Tuning an antibody against a DUF1857 protein

The target is a DUF1857-domain-containing protein from leotiomyceta: MTVIYAAATAVVNPPGSELLISQDQLWEALELKRTQRFLAVIDTCEVLEDIDDTILREVKFKDGGGKFKAPVIGKTVQERVTHHAPISSTSGAGVEMFNVVGNTSRVLNIVSTGANPGELYLTFTFEWDHPEIEKGSAEELAKQIQYQASAPAGLAGTLGKIREMVKAGELGGSIIPSEAKPPSSSNRNSMELVQV

The starting antibody Fv, with its heavy chain (HC) and light chain (LC) each numbered sequentially: VH: EVQLVESGGGLVQPGGSLRLSCAASGFTFNLYTMNWVRQAPGKGLEWVGFIRSRRRGETTEYSTSVKGRFTISRDNSKNTLYLQMNSLRAEDTAVYYCARNRYLLYLEFWGQGTLVTVSS VL: DIQMTQSPSSLSASVGDRVTITCRASSSINSVHWYQQKPGKAPKLLIYDTFLLQSGVPSRFSGSGSGTDYTLTISSLQPEDFATYYCQQFQSSIWTFGQGTKLEIK

Here is the predicted structure of the unmutated complex.
């Protein structure tokens, strides 16, 4: 039994960007991501319950979409998604936490700022619980290589989708809606990780 | 303190109808999915159905054993859950429990139950 | 539909014994939840999400499992633990209970 870790960080607004994403826009996109079919490999995303700062969702993957899945996840995954919103629109950190129901797998989507004003980062961390994989095995190493290679691509795909939403005017003021709206389109070139 | 109190059970003939009520207190009723579960005498637990929260549109789901015969509804202004049972059969004889879920996954709070007996 | 099968259907044990009850799903599920029911009483939640104890439940109760096979363990049986135990799952809008395991004093 083992837990396999991966992570990736991206600069949200690289030097020379014509399109700037605000912290509020980035956070709004993450809120929409928890409730919608954000990535093309997802067949369905159903919000089962929404209480306080936590939702329960059930995500069903398309055939082949589960190749990066945690060990106890079939084609269907139930997750509790908890939000720790940024304290202010200009500083601090926001954390969106995905806890997989029935094992210890966890994903964090982290919005953070740097030492200099205007620096904005998006970080994904993954903790994949694999009770079927023996620690120190060749299978563990193969999964570690796979997950660590996939993390930057999944993050880049998510950021690409967010940039499309900003360009299309789909992100604006932050009001927690009673019902989330689906995205207007999906990014056909996204590399996808389970839960991201 | 969360409390759920069922009422309306009794003796009814096959083919008859009966309406059960569940009075809820100690929580914000409209935020929660509510369930009916039954237990035939000396038998195990059988899920009957649920009705989702106000925010989730108050949609219903039913077990195949009761679908088309039973209707779950709620009155959020009275904090009350209902089960309308029609075309009753002998196999519907059971104690009927009202239960509140946590995140639609498991049943955290249960009422004491009300007995429905279907016999000639 | 997903069927939940408990084993054994009944079990006799003595105070202080270690007891294991199993629950098998007909296809892979995300988690199992466990309930205790004493005669004439409503069921009471013991364990949710396979391994998390409900508030007020003694640490002698534990749960484990994944996929299709799940267990409830009582590490040192106490007099108040003689009851019927049920497993339950929810997935794809379907609630399913196991048939129950009656735990009796030897």
């Amino acid at each position: 039994m083992t837990v396999i870790y991966a992570a990736a960080t991206a600069v949200v607004n690289p030097p020379g960007s014509e399109l700037l994403i605000s912290q509020d826009q980035l956070w709004e996109a993450l809120e929409l991501k928890r409730t919608q079919r954000f990535l093309a490999v997802i067949d369905t995303c159903e919000v089962l319950e929404d209480i306080d700062d936590t939702i329960l969702r059930e995500v069903k993957f398309k055939d082949g979409g589960g190749k990066f899945k945690a060990p106890v996840i079939g084609k269907t995954v139930q997750e509790r998604v908890t939000h720790h919103a940024p304290i202010s629109s200009t500083s601090g950190a926001g954390v969106e936490m995905f806890n997989v129901v029935g094992n210890t797998s966890r994903v964090l989507n982290i919005v953070s700022t740097g030492a200099n004003p205007g620096e904005l980062y998006l970080t994904f961390t993954f903790e994949w619980d694999h009770p079927e994989i023996e620690k120190g095995s060749a299978e563990e190493l193969a999964k570690q290589i796979q997950y660590q290679a996939s993390a930057p691509a999944g993050l880049a795909g998510t950021l690409g989708k967010i940039r499309e939403m900003v360009k299309a005017g789909e992100l604006g003021g932050s009001i927690i809606p009673s019902e989330a709206k689906p995205p207007s389109s999906s990014n056909r070139n996204s590399m996808e990780l389970v839960q991201v | 303190e969360v409390q759920l109190v069922e009422s309306g059970g009794g003796l009814v003939q096959p083919g008859g109808s009966l309406r059960l009520s569940c009075a809820a207190s100690g929580f914000t009723f409209n935020l929660y999915t509510m369930n009916w579960v039954r237990q035939a005498p000396g038998k195990g637990l059988e899920w009957v159905g649920f009705i989702r929260s106000r925010r989730r549109g108050e949609t219903t789901e039913y077990s195949t054993s009761v679908k088309g015969r039973f209707t779950i509804s709620r009155d959020n202004s009275k904090n009350t859950l209902y089960l309308q049972m029609n075309s009753l059969r002998a196999e519907d004889t059971a104690v009927y429990y009202c239960a509140r879920n946590r995140y639609l996954l498991y049943l955290e709070f249960w009422g004491q139950g009300t007995l429905v007996t279907v016999s000639s | 539909d997903i069927q939940m099968t408990q084993s054994p259907s009944s079990l006799s044990a003595s105070v202080g014994d270690r007891v294991t009850i199993t629950c098998r799903a007909s296809s892979s599920i995300n988690s199992v939840h466990w309930y205790q029911q004493k005669p004439g009483k409503a069921p009471k939640l013991l364990i949710y999400d396979t391994f998390l104890l409900q508030s007020g439940v003694p640490s002698r109760f534990s749960g484990s499992g994944s996929g299709t096979d799940y267990t409830l363990t009582i590490s040192s049986l106490q007099p108040e633990d003689f009851a019927t135990y049920y497993c339950q799952q929810f997935q794809s809008s379907i609630w399913t209970f196991g048939q129950g395991t009656k735990l009796e004093i030897k």

Every structure and every gain or loss in binding here is a computational prediction, unconfirmed by measurement.

Step 1 makes three swaps: HC T33->H, LC D49->T and LC Q91->M. HC T33 hydrogen-bonds to target E49, LC D49 forms a salt bridge with target R80, and LC Q91 grazes target E58, T76 and Q78. In silico, the variant greatly underperforms the starting design, which remains the incumbent. No reliable binding pose emerges, though disturbing two polar contacts at once is a plausible cause.

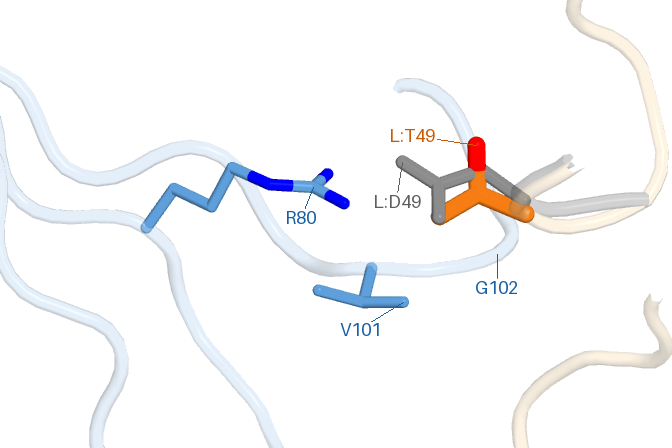
LC D49->T overlaid on the earlier pose near target R80, with the old side chain gray, the new one orange and target residues blue. Here and below, any dashes link polar atoms that lie close in one sampled model; the description keeps to bonds found in a majority of the models.

Step 2 pairs HC Y103->D with LC S92->N. The tyrosine lies against target T54, L56 and R80 and makes a backbone hydrogen bond to E49, while the serine's backbone bonds to target E58. This pair outperforms the start in silico and becomes the incumbent. HC D103 now forms a salt bridge with target R80 and rests against E49 and L56. LC N92 keeps the backbone bond and adds a hydrogen bond to target K60, although HC L104 loses its backbone bond to target E49. Giving the positive arginine a second acidic partner probably helps, but the two swaps cannot be judged separately.

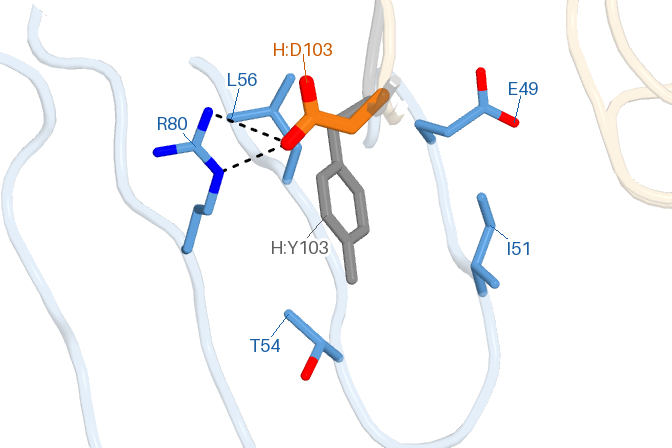
HC Y103->D among target E49, T54, L56 and R80.

Step 3 tries HC L31->D, HC N101->A and LC F90->Y. HC L31 only brushes target E49 and I51, HC N101 has no lasting target contact, and LC F90 bonds through its backbone to target Q78. The trio outperforms the incumbent in silico, and all three swaps carry forward. LC Y90 keeps the same bond, HC D31 skims target I51, and HC A101 still has no steady partner, so the contacts do not explain the gain.

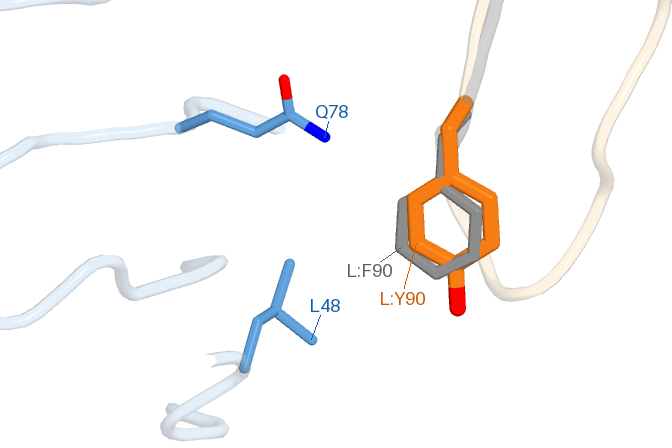
LC F90->Y beside target L48 and Q78.

Step 4 brings HC L105->V, HC Y106->H and LC D49->A. The leucine nestles against target L56, Q78 and V101, the tyrosine lightly touches target R80, and the aspartate pairs with that same arginine. The result underperforms in silico by a wide margin and is dropped. Its pose is uncertain. Alanine cannot form the salt bridge, and valine has less reach than leucine, so either could contribute.

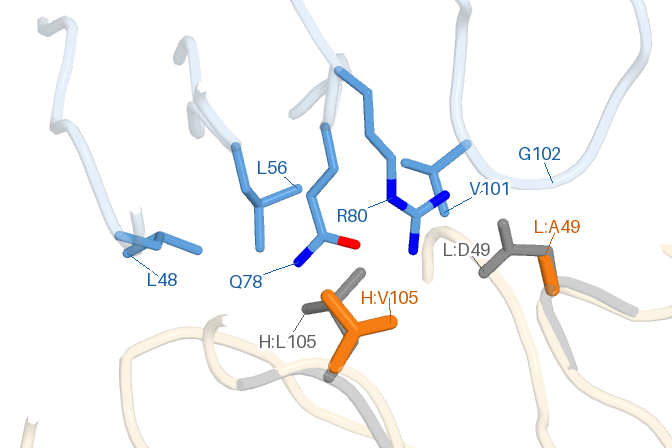
HC L105->V and LC D49->A overlaid on the earlier pose, near target L56, Q78, R80 and V101.

In step 5 the swaps are HC R55->L and LC S31->P. The arginine makes a salt bridge with target D50, and the serine sits at the fringe of target V101 and G102. In silico, this design heavily underperforms the incumbent. It cannot be placed on the target with confidence, perhaps because leucine removes a charge pair or because proline constrains the LC loop.

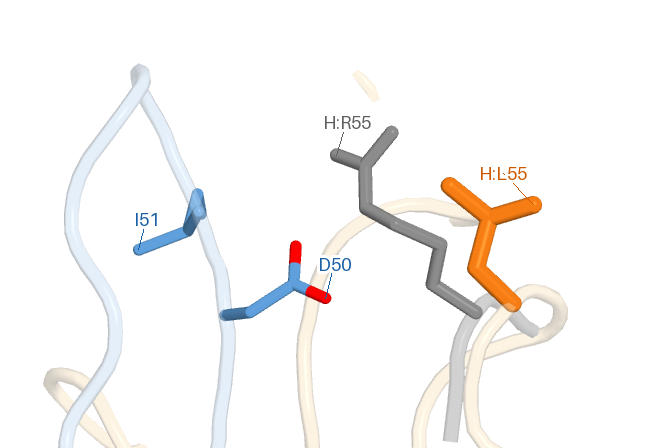
HC R55->L overlaid on the earlier pose, beside target D50 and I51.

Step 6 combines HC Y32->V with LC S31->M. HC Y32 leans on target I51, while LC S31 has only its faint contact with target V101 and G102. The combination underperforms sharply in silico and is discarded. There is no dependable pose to inspect, but valine may cover the isoleucine less well than an aromatic ring, and methionine may crowd a spot that suits serine.

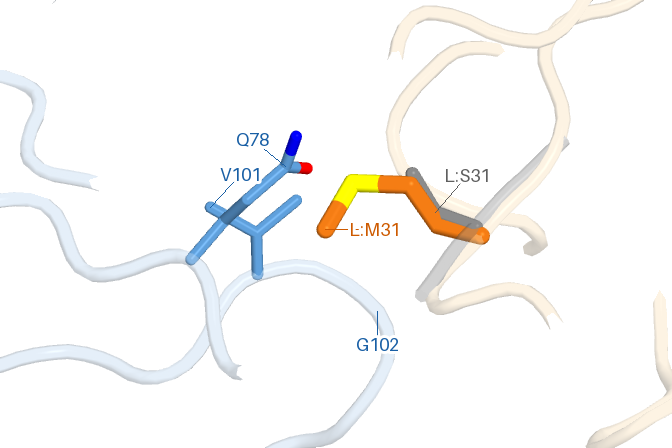
LC S31->M overlaid on the earlier pose, near target Q78, V101 and G102.

Step 7 tests HC D103->L and HC Y106->F. The aspartate contacts target E49 and L56 and pairs with R80, which the tyrosine just reaches. By a large margin, the variant underperforms in silico. HC L103 lies against target E49, I51, L56 and R80, and HC F106 still grazes R80, but the salt bridge is gone. So are some neighboring contacts, including a hydrogen bond from HC S53 to target E49. Hydrophobic packing seems a poor substitute for a negative charge here.

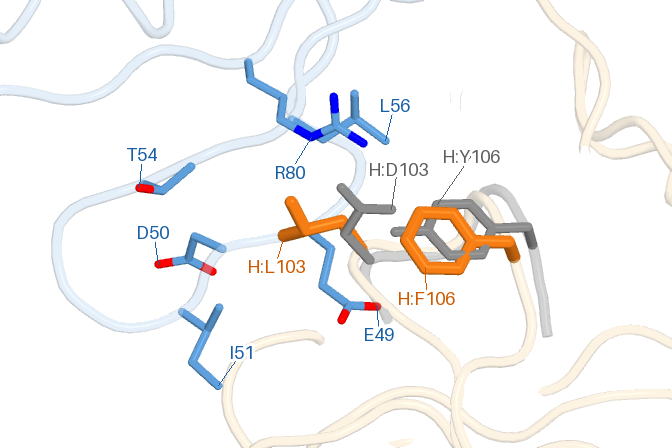
HC D103->L and HC Y106->F with target E49, I51, L56 and R80.

Step 8 introduces HC T33->I, HC L105->K and the reversion LC Y90->F. The threonine hydrogen-bonds to target E49, the leucine covers target L56, Q78 and V101, and the tyrosine's backbone bonds to target Q78. Together they greatly underperform the incumbent in silico, with no trustworthy pose. Isoleucine lacks threonine's hydroxyl, and lysine would bring a charge onto a largely nonpolar patch, both likely costs.

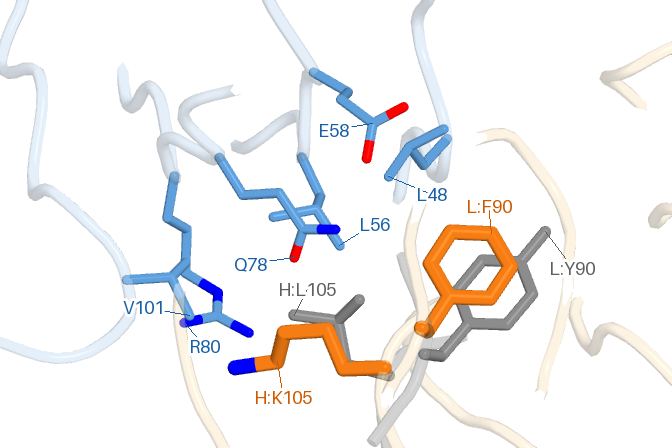
HC L105->K and LC Y90->F with target L48, L56, Q78 and V101.

Step 9 changes two neighbors, LC Y90->N and LC Q91->D. The first holds the backbone bond to target Q78, and the second rests on target T76. In silico the pair underperforms severely and is set aside. The modelled complex is unreliable. Losing the ring may loosen the loop, and the new aspartate may be repelled by nearby target E58.

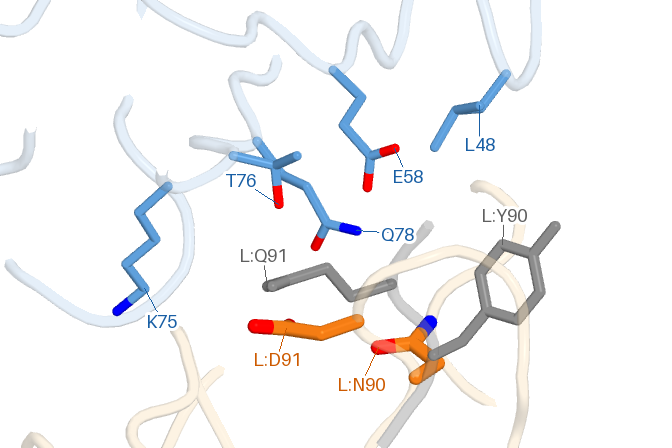
LC Y90->N and LC Q91->D near target E58, T76 and Q78.

Step 10 makes the swaps HC L104->I, HC L105->I and LC S31->K. HC L104 sits on target L48, HC L105 spans target L56, Q78 and V101, and LC S31 skims target V101 and G102. This set strongly underperforms the incumbent in silico. HC I104 touches target L48 and E49, and LC K31 hydrogen-bonds to target Q78 and meets V101. However, HC I105 retains only target L56, and LC N30 stops packing against target Q78. Isoleucine branches closer to the backbone than leucine, which may spoil the fit, and the long lysine may displace its neighbors.

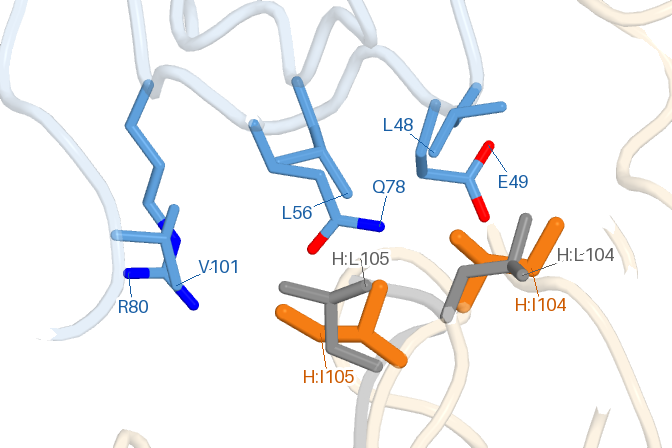
HC L104->I and HC L105->I against target L48, E49, L56, Q78 and V101.

Step 11 installs two histidines, LC N30->H and LC N92->H. LC N30 lies along target V77 and Q78, and LC N92 has a backbone bond to target E58. The design underperforms in silico, so the incumbent stays. LC H30 hydrogen-bonds to target T76, and HC R56 gains a salt bridge with target D50. Meanwhile LC H92 has no stable contact, and LC Y90 and Q91 lose their respective holds on target Q78 and T76. Loosening that stretch of loop probably outweighs the additions.

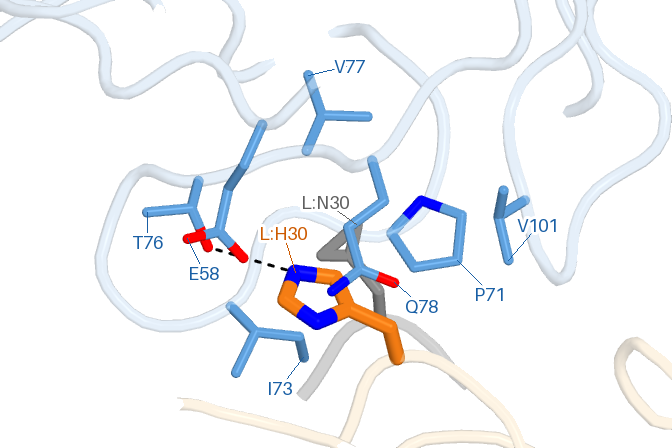
LC N30->H beside target T76, V77 and Q78.

Step 12 tries HC R52->S with LC S28->N. The arginine hydrogen-bonds to the backbone of target L48, while the serine brushes target I73 and G74. In silico, the two underperform the incumbent. HC S52 makes no lasting contact, and LC N28 merely grazes target K75. HC S53 also loses its bond to target E49, and HC L105 its contact with target Q78. The arginine's long reach may help seat this part of the antibody.

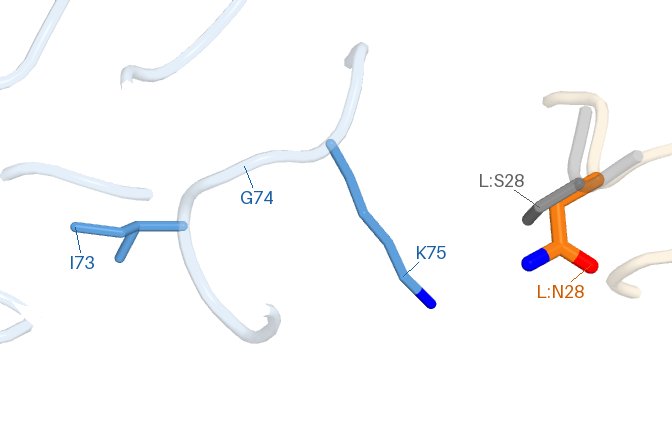
LC S28->N near target I73, G74 and K75.

Step 13 consists of HC R55->Y and LC Y90->T, replacing the salt-bridge partner of target D50 and a residue whose backbone bonds to target Q78. The variant underperforms markedly in silico and yields no convincing pose. As in step 5, a large drop accompanies the loss of the positive charge at HC 55, though removing the ring at LC 90 could matter too.

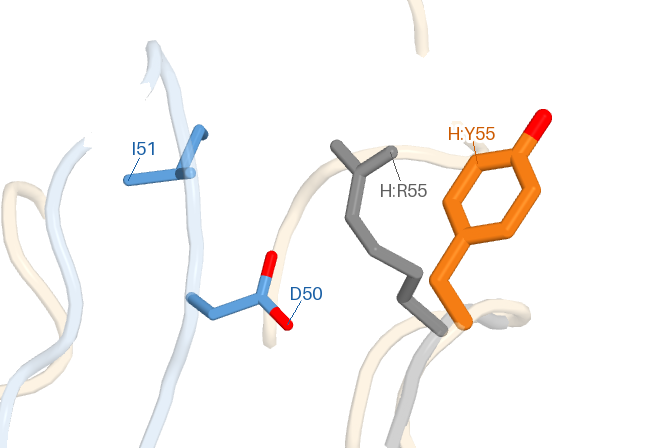
HC R55->Y overlaid on the earlier pose, next to target D50 and I51.

Step 14 joins HC D103->S to LC N30->Q. The aspartate pairs with target R80 and contacts E49 and L56, and the asparagine rests on target V77 and Q78. In silico, the result underperforms the incumbent by a long way. LC Q30 keeps that packing, reaches target V101 and bonds to the backbones of Q78 and V101, but HC S103 hardly meets its old partners. Alongside step 7, this suggests that the salt bridge is hard to replace with contacts elsewhere.

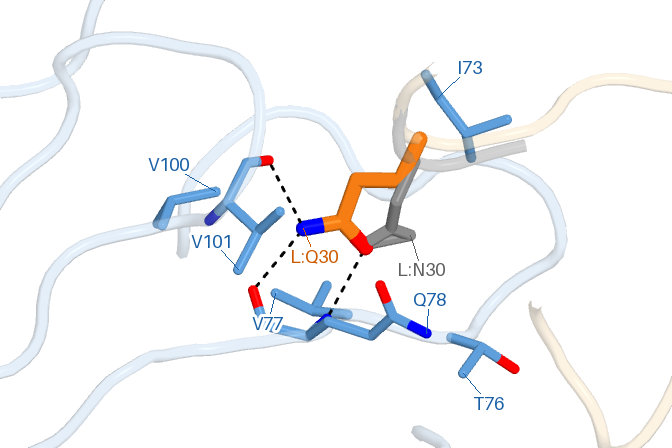
LC N30->Q among target T76, V77, Q78 and V101.

Step 15 applies LC L52->K and LC S93->G, at positions with no consistent target contact. The pair outperforms the incumbent in silico and takes its place. LC G93 still has no steady partner, and LC K52 sits near target R80, where like charges would ordinarily repel. These contacts do not account for the improvement.

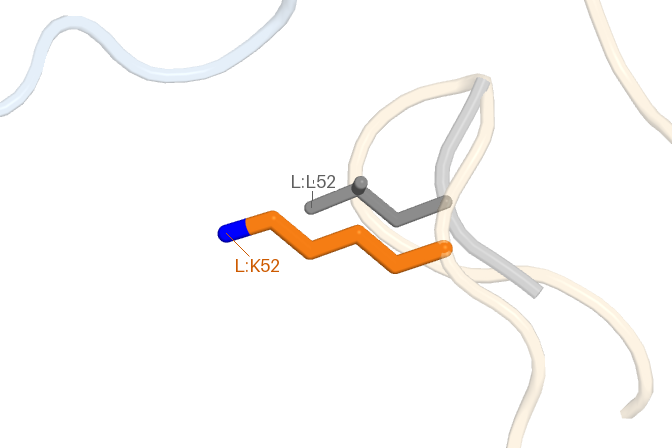
LC L52->K, with no target residue close enough to be drawn.

Step 16 makes the swaps HC L104->N and LC D49->V. The leucine presses against target L48, and the aspartate pairs with target R80. This variant greatly underperforms the new incumbent in silico, and its pose is unresolved. A double mismatch is the likely reason, with a polar amide offered to a nonpolar side chain and a nonpolar valine offered to a charge.

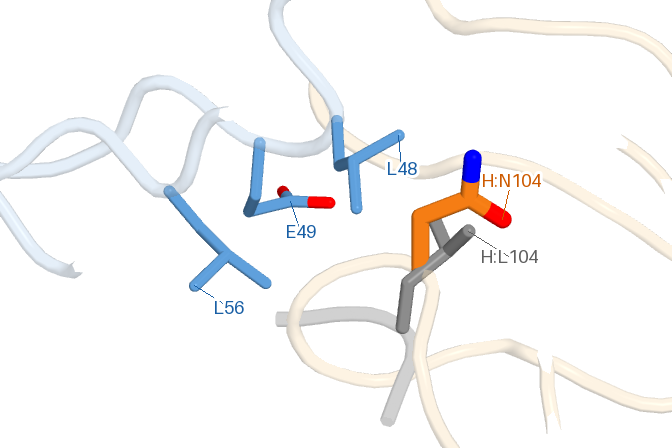
HC L104->N with target L48, E49 and L56.

Step 17 combines HC L105->I, LC S31->H and LC N92->S. The leucine contacts target L56, Q78 and V101, the serine grazes target V101 and G102, and the asparagine bonds to target E58 and T76. In silico, the trio underperforms heavily and is dropped. HC I105 loses target Q78, and LC S92 keeps only the backbone bond to target E58. LC H31 engages target Q78 and V101, while LC N30 lets go of Q78. As in step 10, a larger residue at LC 31 may compete with its neighbors, but both steps also put isoleucine at HC 105, so the causes remain entangled.

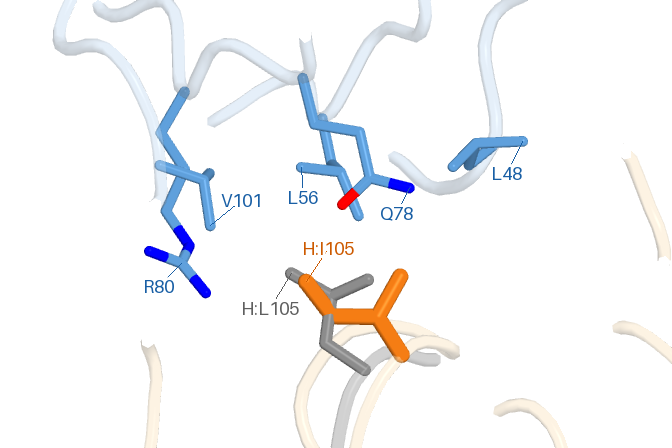
HC L105->I beside target L56, Q78 and V101.

The best design overall comes from step 15 and far outperforms the start in silico. It carries HC L31->D, N101->A and Y103->D, plus LC L52->K, F90->Y, S92->N and S93->G.

Its sequence is: VH: EVQLVESGGGLVQPGGSLRLSCAASGFTFNDYTMNWVRQAPGKGLEWVGFIRSRRRGETTEYSTSVKGRFTISRDNSKNTLYLQMNSLRAEDTAVYYCARARDLLYLEFWGQGTLVTVSS VL: DIQMTQSPSSLSASVGDRVTITCRASSSINSVHWYQQKPGKAPKLLIYDTFKLQSGVPSRFSGSGSGTDYTLTISSLQPEDFATYYCQQYQNGIWTFGQGTKLEIK

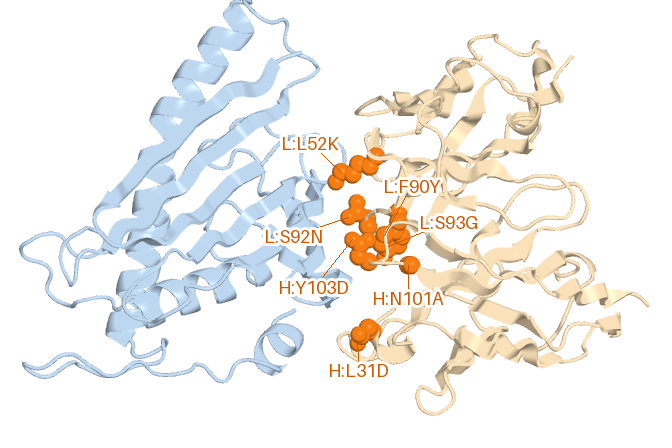
The whole final complex, with the target pale blue, the binder pale orange and side chains that differ from the start as orange spheres.

For this target, the predictions favor matched charges around a well-fitted nonpolar patch. Aspartates at HC 103 and LC 49 pair with target R80, an arginine at HC 55 pairs with target D50, and the small hydroxyl-bearing HC T33 and S53 bond to target E49. Leucines at HC 104 and 105 cover target L48, L56 and V101, while aromatic rings at HC 32 and LC 51 rest on target I51 and the G102 to T104 loop, respectively. LC N30, Y90 and N92 add hydrogen bonds across target E58, T76 and Q78, many involving backbone atoms.

The predictions disfavor neutralizing those salt bridges, reshaping the leucines or making them polar, shortening HC R52, enlarging LC S31, and putting a small residue at LC 90. Because the swaps always came in groups, each preference is an inference, firmest where it recurs. Several designs gain hydrogen bonds and still lose predicted binding, so weigh each new contact against those it displaces.